The target is the NmrA-like domain-containing protein from Pezizales.

Target sequence: MSSLYRPIVAIAGLNGSLGQQTLKALLSPEFINDFQLPIRVLTRNLSNLDGNVYYSADMAQYLYADYDDPEVLDAALEGVDVVINLLGMYPRSWIRLGEAAYRIGAKLYIPSEFGPDHRYFNYESPFAEKQVQSNHARGNGIKSVQIFCGIFMEHSIPSGGHLGIDLPGRRVTAVVQAGRPEPRVTFTSVRDVAMTIASVASRSPSSLPDTIRIAGDTWTLRQLGEYYQSLIGAGVHITTQDYSTFSQLVLDQNIPVLDQSISGHYQLAAGAGLLDYSNEWASAGMWQWRSIQHLLAGI

Starting binder sequence: MSIEERLLKALEEFEDKFEELLKEYGVDEEDYEELRNLFKKSFKSDLKFFKHMDDDDGSDDELMEFVKRQAERFIRRYLRRRR

Predicted structure:
Amino acid sequence: MSSLYRPIVAIAGLNGSLGQQTLKALLSPEFINDFQLPIRVLTRNLSNLDGNVYYSADMAQYLYADYDDPEVLDAALEGVDVVINLLGMYPRSWIRLGEAAYRIGAKLYIPSEFGPDHRYFNYESPFAEKQVQSNHARGNGIKSVQIFCGIFMEHSIPSGGHLGIDLPGRRVTAVVQAGRPEPRVTFTSVRDVAMTIASVASRSPSSLPDTIRIAGDTWTLRQLGEYYQSLIGAGVHITTQDYSTFSQLVLDQNIPVLDQSISGHYQLAAGAGLLDYSNEWASAGMWQWRSIQHLLAGI
Amino acid sequence: MSIEERLLKALEEFEDKFEELLKEYGVDEEDYEELRNLFKKSFKSDLKFFKHMDDDDGSDDELMEFVKRQAERFIRRYLRRRR
Repeated sequence: MSSLYRPIVAIAGLNGSLGQQTLKALLSPEFINDFQLPIRVLTRNLSNLDGNVYYSADMAQYLYADYDDPEVLDAALEGVDVVINLLGMYPRSWIRLGEAAYRIGAKLYIPSEFGPDHRYFNYESPFAEKQVQSNHARGNGIKSVQIFCGIFMEHSIPSGGHLGIDLPGRRVTAVVQAGRPEPRVTFTSVRDVAMTIASVASRSPSSLPDTIRIAGDTWTLRQLGEYYQSLIGAGVHITTQDYSTFSQLVLDQNIPVLDQSISGHYQLAAGAGLLDYSNEWASAGMWQWRSIQHLLAGI
Repeated sequence: MSIEERLLKALEEFEDKFEELLKEYGVDEEDYEELRNLFKKSFKSDLKFFKHMDDDDGSDDELMEFVKRQAERFIRRYLRRRR
């Protein structure tokens, strides 16, 4: 019986794909017995849960949250041991959720991360607020675990136009440093990020590291292009672009960048080798991790 | 209303504030219209990334703050290019 520690868990940010998958993971056969039920689900709008899978009241308790009202937030979180932040890019609400977790005496805070390990980026990044969130929570004294997964495979691979990946257009472009091998990029299924969150939430907080990198499949973009080419039986344009030239295009003061998007910053991180992870969270046969092949089998 | 639609609405409502921000950062007035158009283009390009975000947890005020942060980052990059 693995139930000596059965934390009360709250999640914030249900309506995104990771939120839905995380609630499902917490209530899965693999993890449901590791928690005190119901799982608390904080939402700003109780009436806007249409289209989501509803769980019965003994499995999930849906609670109104106002991140600008600490009394409402603390009441919703009273008695919670683990607070999981799945909110989108709302730094004010991130800070307030972490503060509430500290005020109510939660043992573990999992900040809104679940992407690249931005700590090693050497340029101004839209991800800087994620580190501010974690620094703030730890500065208050609550145990926090940042989980980095590289890139969500479902959001990047089939949709096109991200990281130099455009499978619908049959094009893949890797940014490559001169004299270096083509970089590998870690792609992790949203489901496996959710299962990792549930696994981390089930563990004693004192046993957890401060940061965890996880990895589903780690491929070069050339490998991805070649696999897709064999799958569809049609040519895929697989090209490279020089890292120094691309870096100048995205960051250079002398040439206006036509697209200063988050995609360009990811391509720089990939080209710098900053998206190539080993899986640091040993699931030890608790579940089967999804592969890029599994993702693409649905085309 | 989707998060993409809400963000585009916030972007449209931010137009007067963008001009105030350009003035605050010391940008020359002759560049305002070009920079407004470039910022809109850059922001819309990022919507592919944002469309997977949870749309029930951000207030309209927070979405406006988000647009402002992107605008400030854009303006700072522009000013670095001029130096």

The structures, contacts and binding effects described here were all computed by models, and none was measured in an experiment.

Trial 1 took the starting binder as the current lead and combined D57P + E62K. D57 sat in the loop between helices 2 and 3, where its side chain hydrogen-bonded to the backbone of target G13 and packed against target L87. E62, on helix 3, formed a salt bridge with target R44, packed on target Y90 and hydrogen-bonded to target S93. Relative to the current lead, D57P + E62K was predicted to bind far worse, so the lead was kept. The model found no dependable placement for either new side chain. E62K reversed the charge facing R44, which may have contributed, but the trial could not separate the two edits.

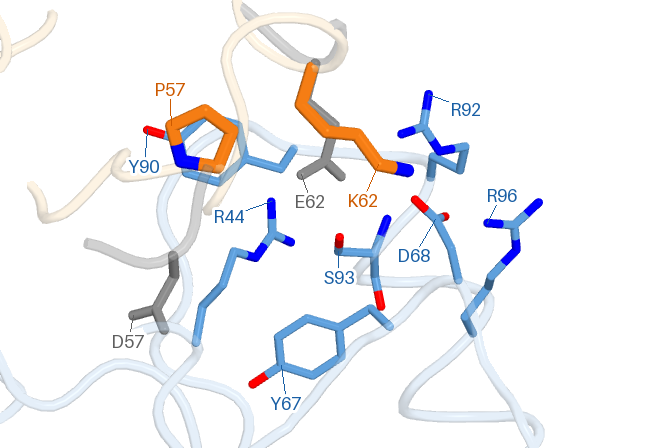
Close-up of E62K and D57P, with the variant laid onto the earlier design's pose, near target R44, Y90 and S93; old side chains are gray, new ones orange and target residues blue. Each close-up shows one of several predicted models, with close polar atoms joined by dashes; the text counts only contacts that most of the models share.

Trial 2 tested R76S alone. R76, near the end of helix 3, made a salt bridge with target E124. The affinity of the R76S variant was estimated to be close to that of the current lead, which stayed in place. S76 had no lasting contact with the target. Binder R80 also paired with E124 in the lead, which may be why the loss was tolerated.

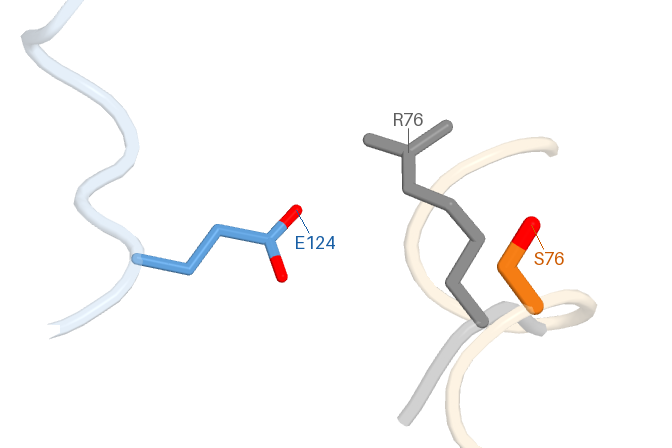
Close-up of R76S beside target E124.

Trial 3 combined S45R + R77D + R83F. S45, on helix 2, and R83, at the chain's end, had no steady target contact. R77, on helix 3, hydrogen-bonded to target Q260 and to the backbone of target V250. Relative to the current lead, the combination seemed, by prediction, to disfavor complex formation with the target, and it was not carried forward. R45 gained a salt bridge with target D259, hydrogen bonds to the backbone of L258 and Q260, and packing on L258. F83 still touched nothing steadily, while D77 made only marginal contact with V257 and Q260. A plausible cost was the acid at position 77, close to target acids, although the edits were not tested apart.

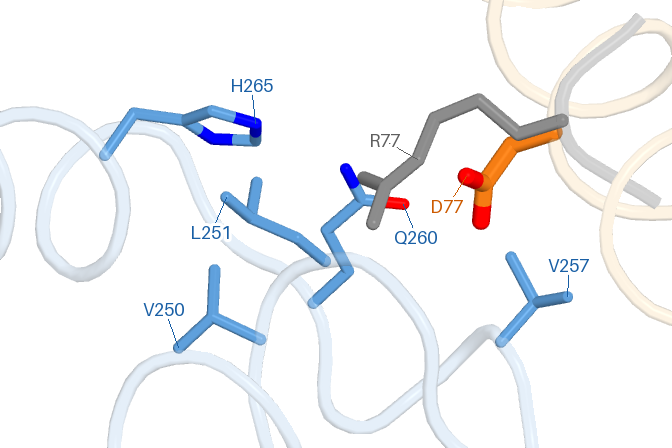
Close-up of R77D near target V250, V257 and Q260.

Trial 4 combined H52L + D54V + G58I. H52, on helix 2, packed on target H155. In the loop, D54 packed on target G13, and G58 came only loosely near target R44 and Y90. With these edits adopted, the binder was predicted to bind the target more loosely, and the lead did not change. L52 kept the H155 contact, and V54 and I58 both packed on Y90. Backbone hydrogen bonds also appeared from M53 to M89 and from D55 to Y90, but L63 lost its packing on Y90. The contacts alone do not explain the decline; one possibility is that bulk replacing the loop's glycine was poorly accommodated.

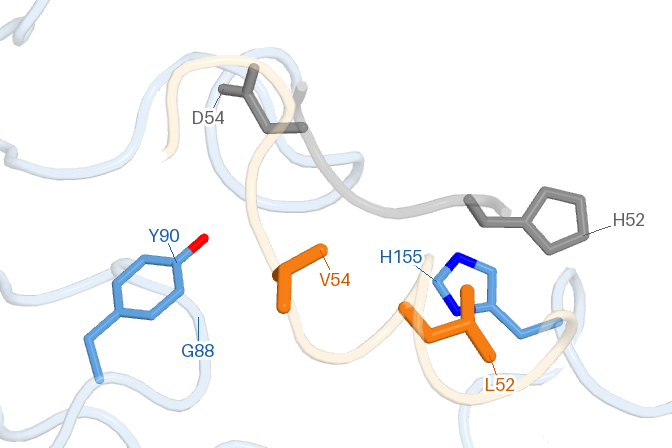
Close-up of D54V and H52L, with the old binder laid onto the new pose, near target G88, Y90 and H155.

Trial 5 tested F50M alone. F50, on helix 2, packed on target I262. The predicted affinity flag for F50M was flat, and the current lead was retained. M50 packed on the same isoleucine. Both side chains are large and apolar, which probably explains why the exchange mattered little.

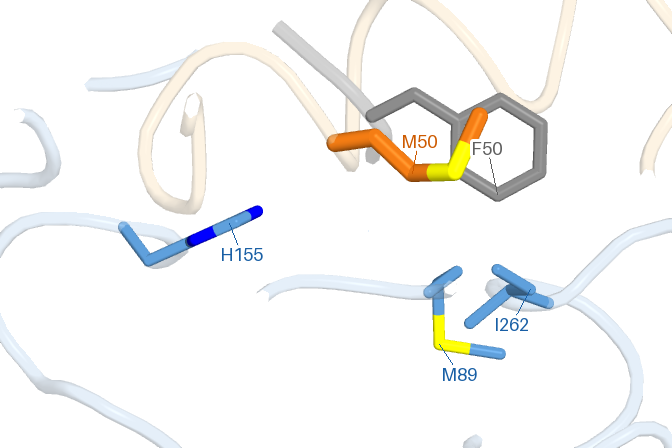
Close-up of F50M near target M89, H155 and I262.

Trial 6 combined S45A + M53S + R76Y. S45 had no steady contact, M53 at the end of helix 2 packed on target G88 and M89, and R76 made its salt bridge with target E124. Relative to the current lead, the combination was predicted to bind worse, and it was set aside. A45 remained without a steady contact, S53 made only slight contact with G88 and M89, and Y76 hardly met E124. E62 also lost its salt bridge with R44. The loss of apolar packing at M53 is a reasonable suspect, but the trial did not isolate it.

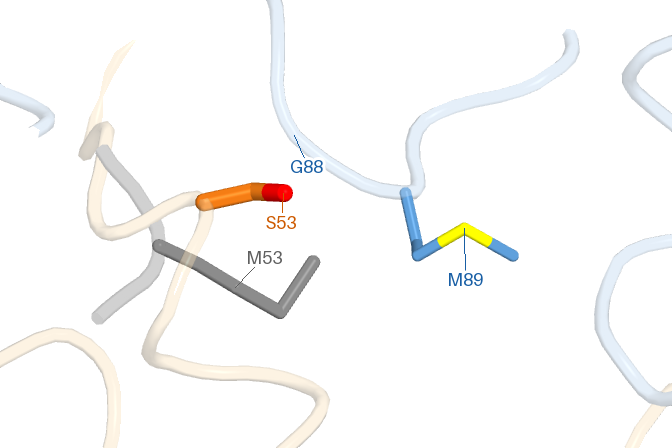
Close-up of M53S near target G88 and M89.

Trial 7 combined S42V + D46N + H52L, all on helix 2. S42 lay loosely near target Q260. D46 packed on target S261 and I262 and hydrogen-bonded to the backbone of I262, and H52 packed on target H155. The affinity of this variant was estimated to be higher than that of the current lead, and it became the new lead. V42 packed on P256, V257 and Q260. N46 hydrogen-bonded to the backbone of both Q260 and I262 and still packed on I262, while L52 held its place on H155. Added apolar contact from V42 may have helped, though credit cannot be divided among the three edits.

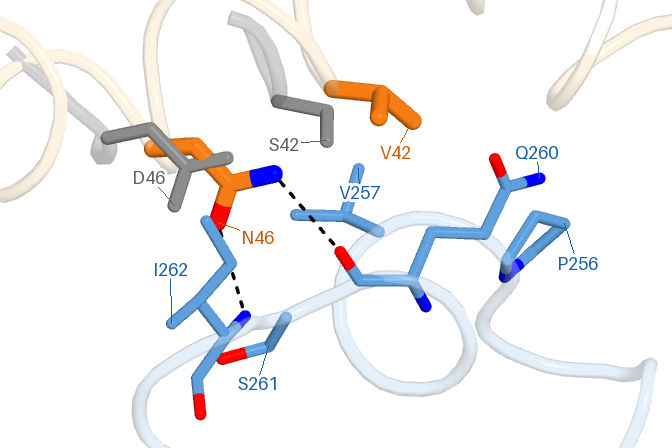
Close-up of D46N and S42V near target P256, V257, Q260 and I262.

Trial 8 combined G58I + R73Y. G58, in the loop, barely approached target R44 and Y90. R73, on helix 3, packed on target P126 and formed a salt bridge with target E129. Relative to the current lead, the pair seemed, by prediction, to disfavor complex formation with the target, so the lead stood. I58 packed on Y90, and Y73 hydrogen-bonded to E129, but the salt bridge between R76 and E124 disappeared. Removing a positive charge from this acidic part of the target may have hurt, with G58I as an unresolved second influence.

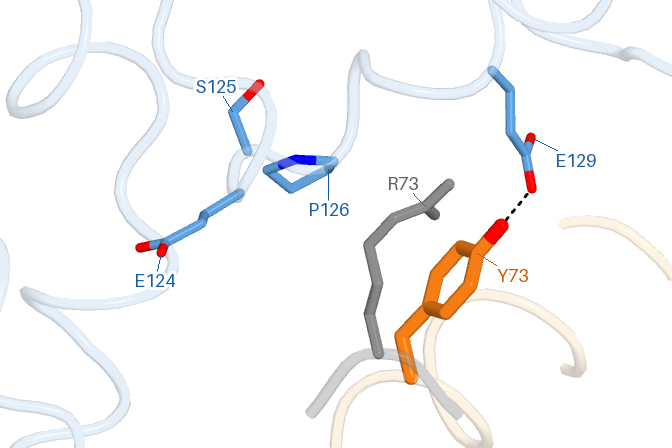
Close-up of R73Y near target E124, P126 and E129.

Trial 9 tested G58F alone, at the same loop glycine near target R44 and Y90. With G58F adopted, the binder was predicted to bind the target far more loosely, and the edit was dropped. No reliable placement emerged for F58, so its contacts cannot be compared. The most economical inference is that a large aromatic ring did not fit where glycine had been.

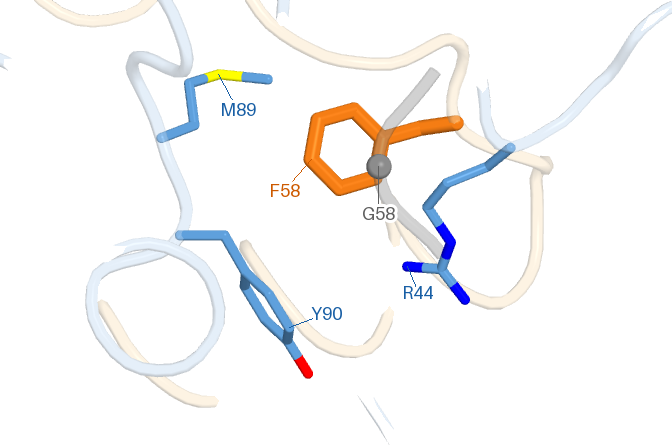
Close-up of G58F near target R44, M89 and Y90.

Trial 10 tested N46T alone. N46, on helix 2, hydrogen-bonded to the backbone of target Q260 and I262 and packed on I262. The predicted affinity flag for N46T was down, and the current lead was kept. T46 packed on S261 but lost both hydrogen bonds, and neighboring F49 lost its packing on I262 and Y266. Threonine lacks asparagine's amide group, which probably accounts for the missing polar contacts.

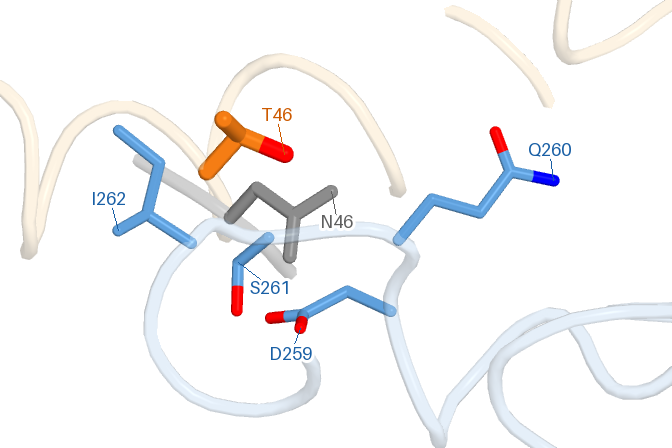
Close-up of N46T near target Q260, S261 and I262.

Trial 11 tested K48F alone. K48, on helix 2, hydrogen-bonded to the backbone of target G160. Relative to the current lead, K48F was predicted to bind better, and it became the new lead. F48 gave up that hydrogen bond and packed on target H155, S159 and H162. An aromatic side chain beside two histidines plausibly made better use of this surface than lysine did.

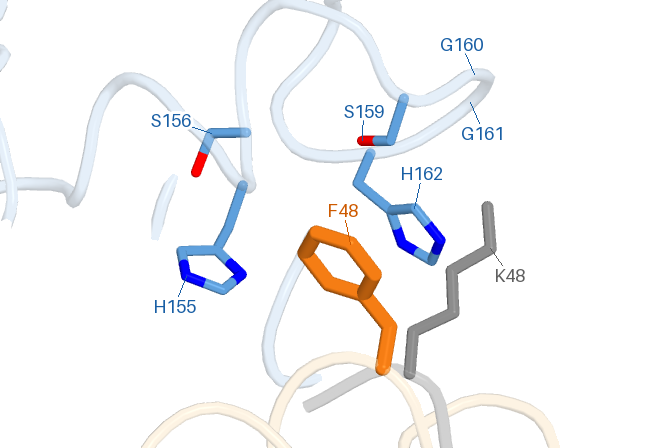
Close-up of K48F near target H155, S159, G160 and H162.

Trial 12 combined F48L + E62K + E65D. F48 packed on target H155, S159 and H162. On helix 3, E62 packed on target Y90 and hydrogen-bonded to target S93, and E65 formed a salt bridge with target R92. The affinity of this variant was estimated to be far lower than that of the current lead, which remained unchanged. None of the new side chains had a trustworthy placement. E62K again brought positive charge to a surface containing R44 and R92, a likely but unisolated problem.

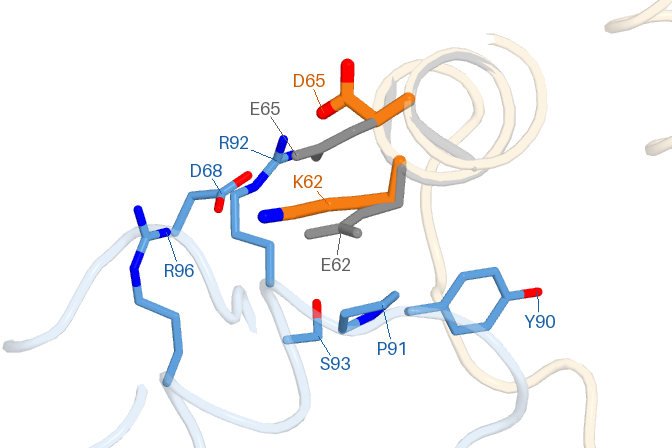
Close-up of E62K and E65D, with the variant laid onto the earlier design's pose, near target Y90, R92 and S93.

Trial 13 tested R77V alone. In the current lead, R77 on helix 3 packed on target Q253 and Q260 and formed a salt bridge with target D259. Relative to that lead, R77V seemed, by prediction, to leave complex formation with the target unaffected, and it was not adopted. V77 kept only the packing on Q260, and F50 lost contact with P126. Apolar packing may have offset the lost charge pairing.

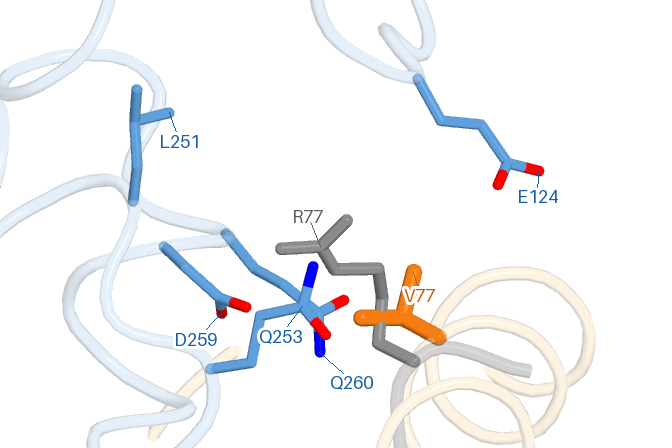
Close-up of R77V near target Q253, D259 and Q260.

Trial 14 combined L52A + E62H + R77E. L52 packed on target H155, E62 packed on Y90 and hydrogen-bonded to S93, and R77 held its contacts with Q253, Q260 and D259. With these edits adopted, the binder was predicted to bind the target far more loosely, and the lead was retained. A52 still met H155, H62 packed on R44 and Y90 and hydrogen-bonded to R44, and E77 packed on Q260. M53 even gained packing on W94 and F127. The contacts do not account for so large a drop; a negative charge at position 77 near D259 is one possible factor.

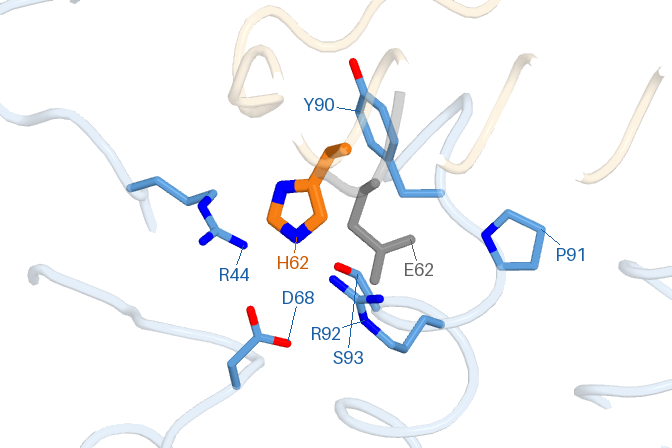
Close-up of E62H near target R44, Y90 and S93.

Trial 15 combined F48R + Q70G + F74L. F48 packed on target H155, S159 and H162. On helix 3, Q70 was only marginally near target P126, and F74 only marginally near P256 and Q260. The predicted affinity flag for the combination was far down, and it went no further. R48 hydrogen-bonded to the backbone of G160, G70 had no steady contact, and L74 stayed on the fringe of P256. Lost aromatic packing at position 48 probably contributed, but the other edits leave its share uncertain.

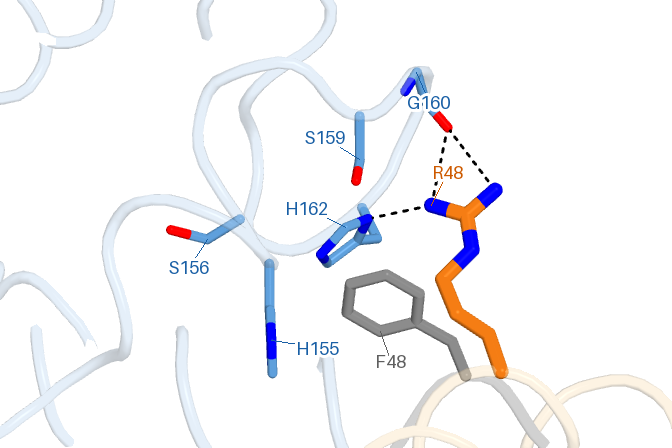
Close-up of F48R near target H155, S159, G160 and H162.

Trial 16 combined D54V + R77V. D54, in the loop, packed on target G16, and R77 held its contacts with Q253, Q260 and D259. Relative to the current lead, D54V + R77V was predicted to bind better, and the pair was carried forward. V54 packed on Y90, and V77 packed on E124 and Q260. M53 gained a backbone-to-backbone hydrogen bond with M89 and packing on P126 and F127. Since R77V alone had been predicted neutral, the gain probably came from D54V or from the pairing, perhaps through apolar contact with Y90.

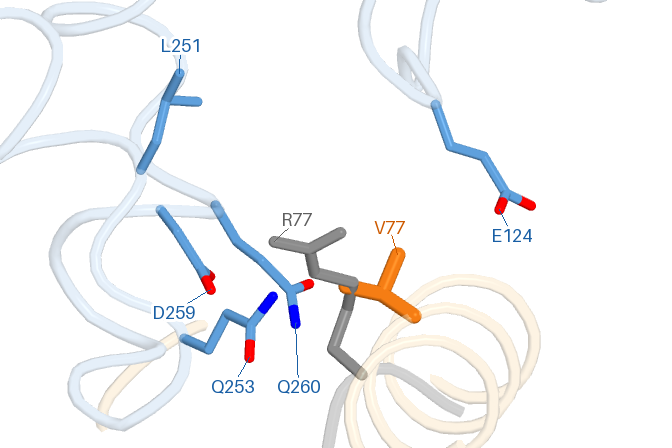
Close-up of R77V, from the trial that paired it with D54V, near target E124, Q253, D259 and Q260.

Trial 17 tested F49V alone. F49, on helix 2, packed on target L163, I262, S263 and Y266. The affinity of the F49V variant was estimated to be lower than that of the current lead, which was left as it stood. V49 reached only I262. The smaller, non-aromatic side chain probably covered too little of this apolar patch.

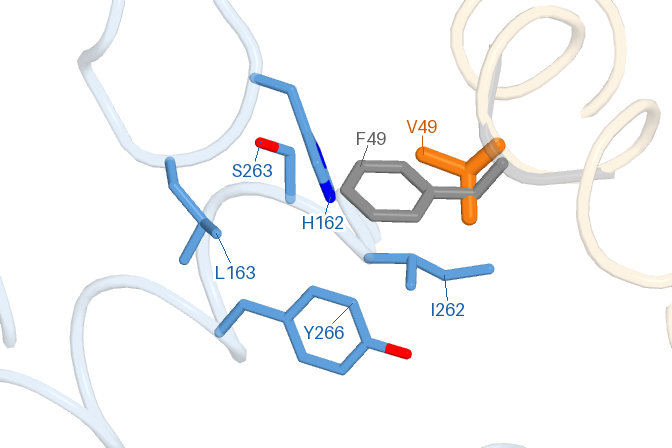
Close-up of F49V near target L163, I262, S263 and Y266.

The best design overall was therefore the lead set in trial 16, carrying S42V, D46N, K48F, H52L, D54V and R77V. It was predicted to bind far better than the starting binder.

Final binder sequence: MSIEERLLKALEEFEDKFEELLKEYGVDEEDYEELRNLFKKVFKSNLFFFKLMVDDDGSDDELMEFVKRQAERFIRVYLRRRR

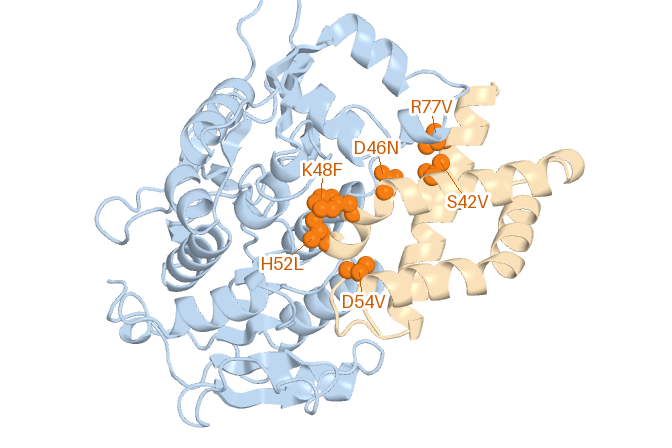
The whole final complex, with the target in pale blue, the binder in pale orange and the side chains that differ from the start shown as orange spheres.

Taken together, the predictions favor a binder whose helix 2 presents a mostly apolar face. Position 49 wanted a phenylalanine to cover target L163, I262 and Y266, and position 48 favored an aromatic side chain beside H155 and H162. Position 50 accepted either phenylalanine or methionine. Valine at 42 and leucine at 52 belonged to a favorable combination, as did valine at 54 in the loop, but none was tested alone. Asparagine at 46 was worth keeping for its hydrogen bonds to the target's backbone, which threonine did not reproduce.

Helix 3 called for charge matched to the target. Acids at 62 and 65 faced R44 and R92, and both trials that placed lysine at 62 were predicted to fare far worse, though always alongside other edits. Basic residues at 69, 73 and 80 suited E129 and E124. The base at 76 appeared dispensable, since serine there was neutral. At 77, valine was tolerated, whereas acids appeared only in losing combinations.

The clearest thing to avoid was bulk at loop glycine 58: phenylalanine alone was predicted to be severely harmful, and isoleucine appeared only in weaker combinations. Trimming M53 to serine also looked unwise, with less certainty. More broadly, new contacts did not guarantee a better prediction, so a gained contact is best weighed against what the edit removes.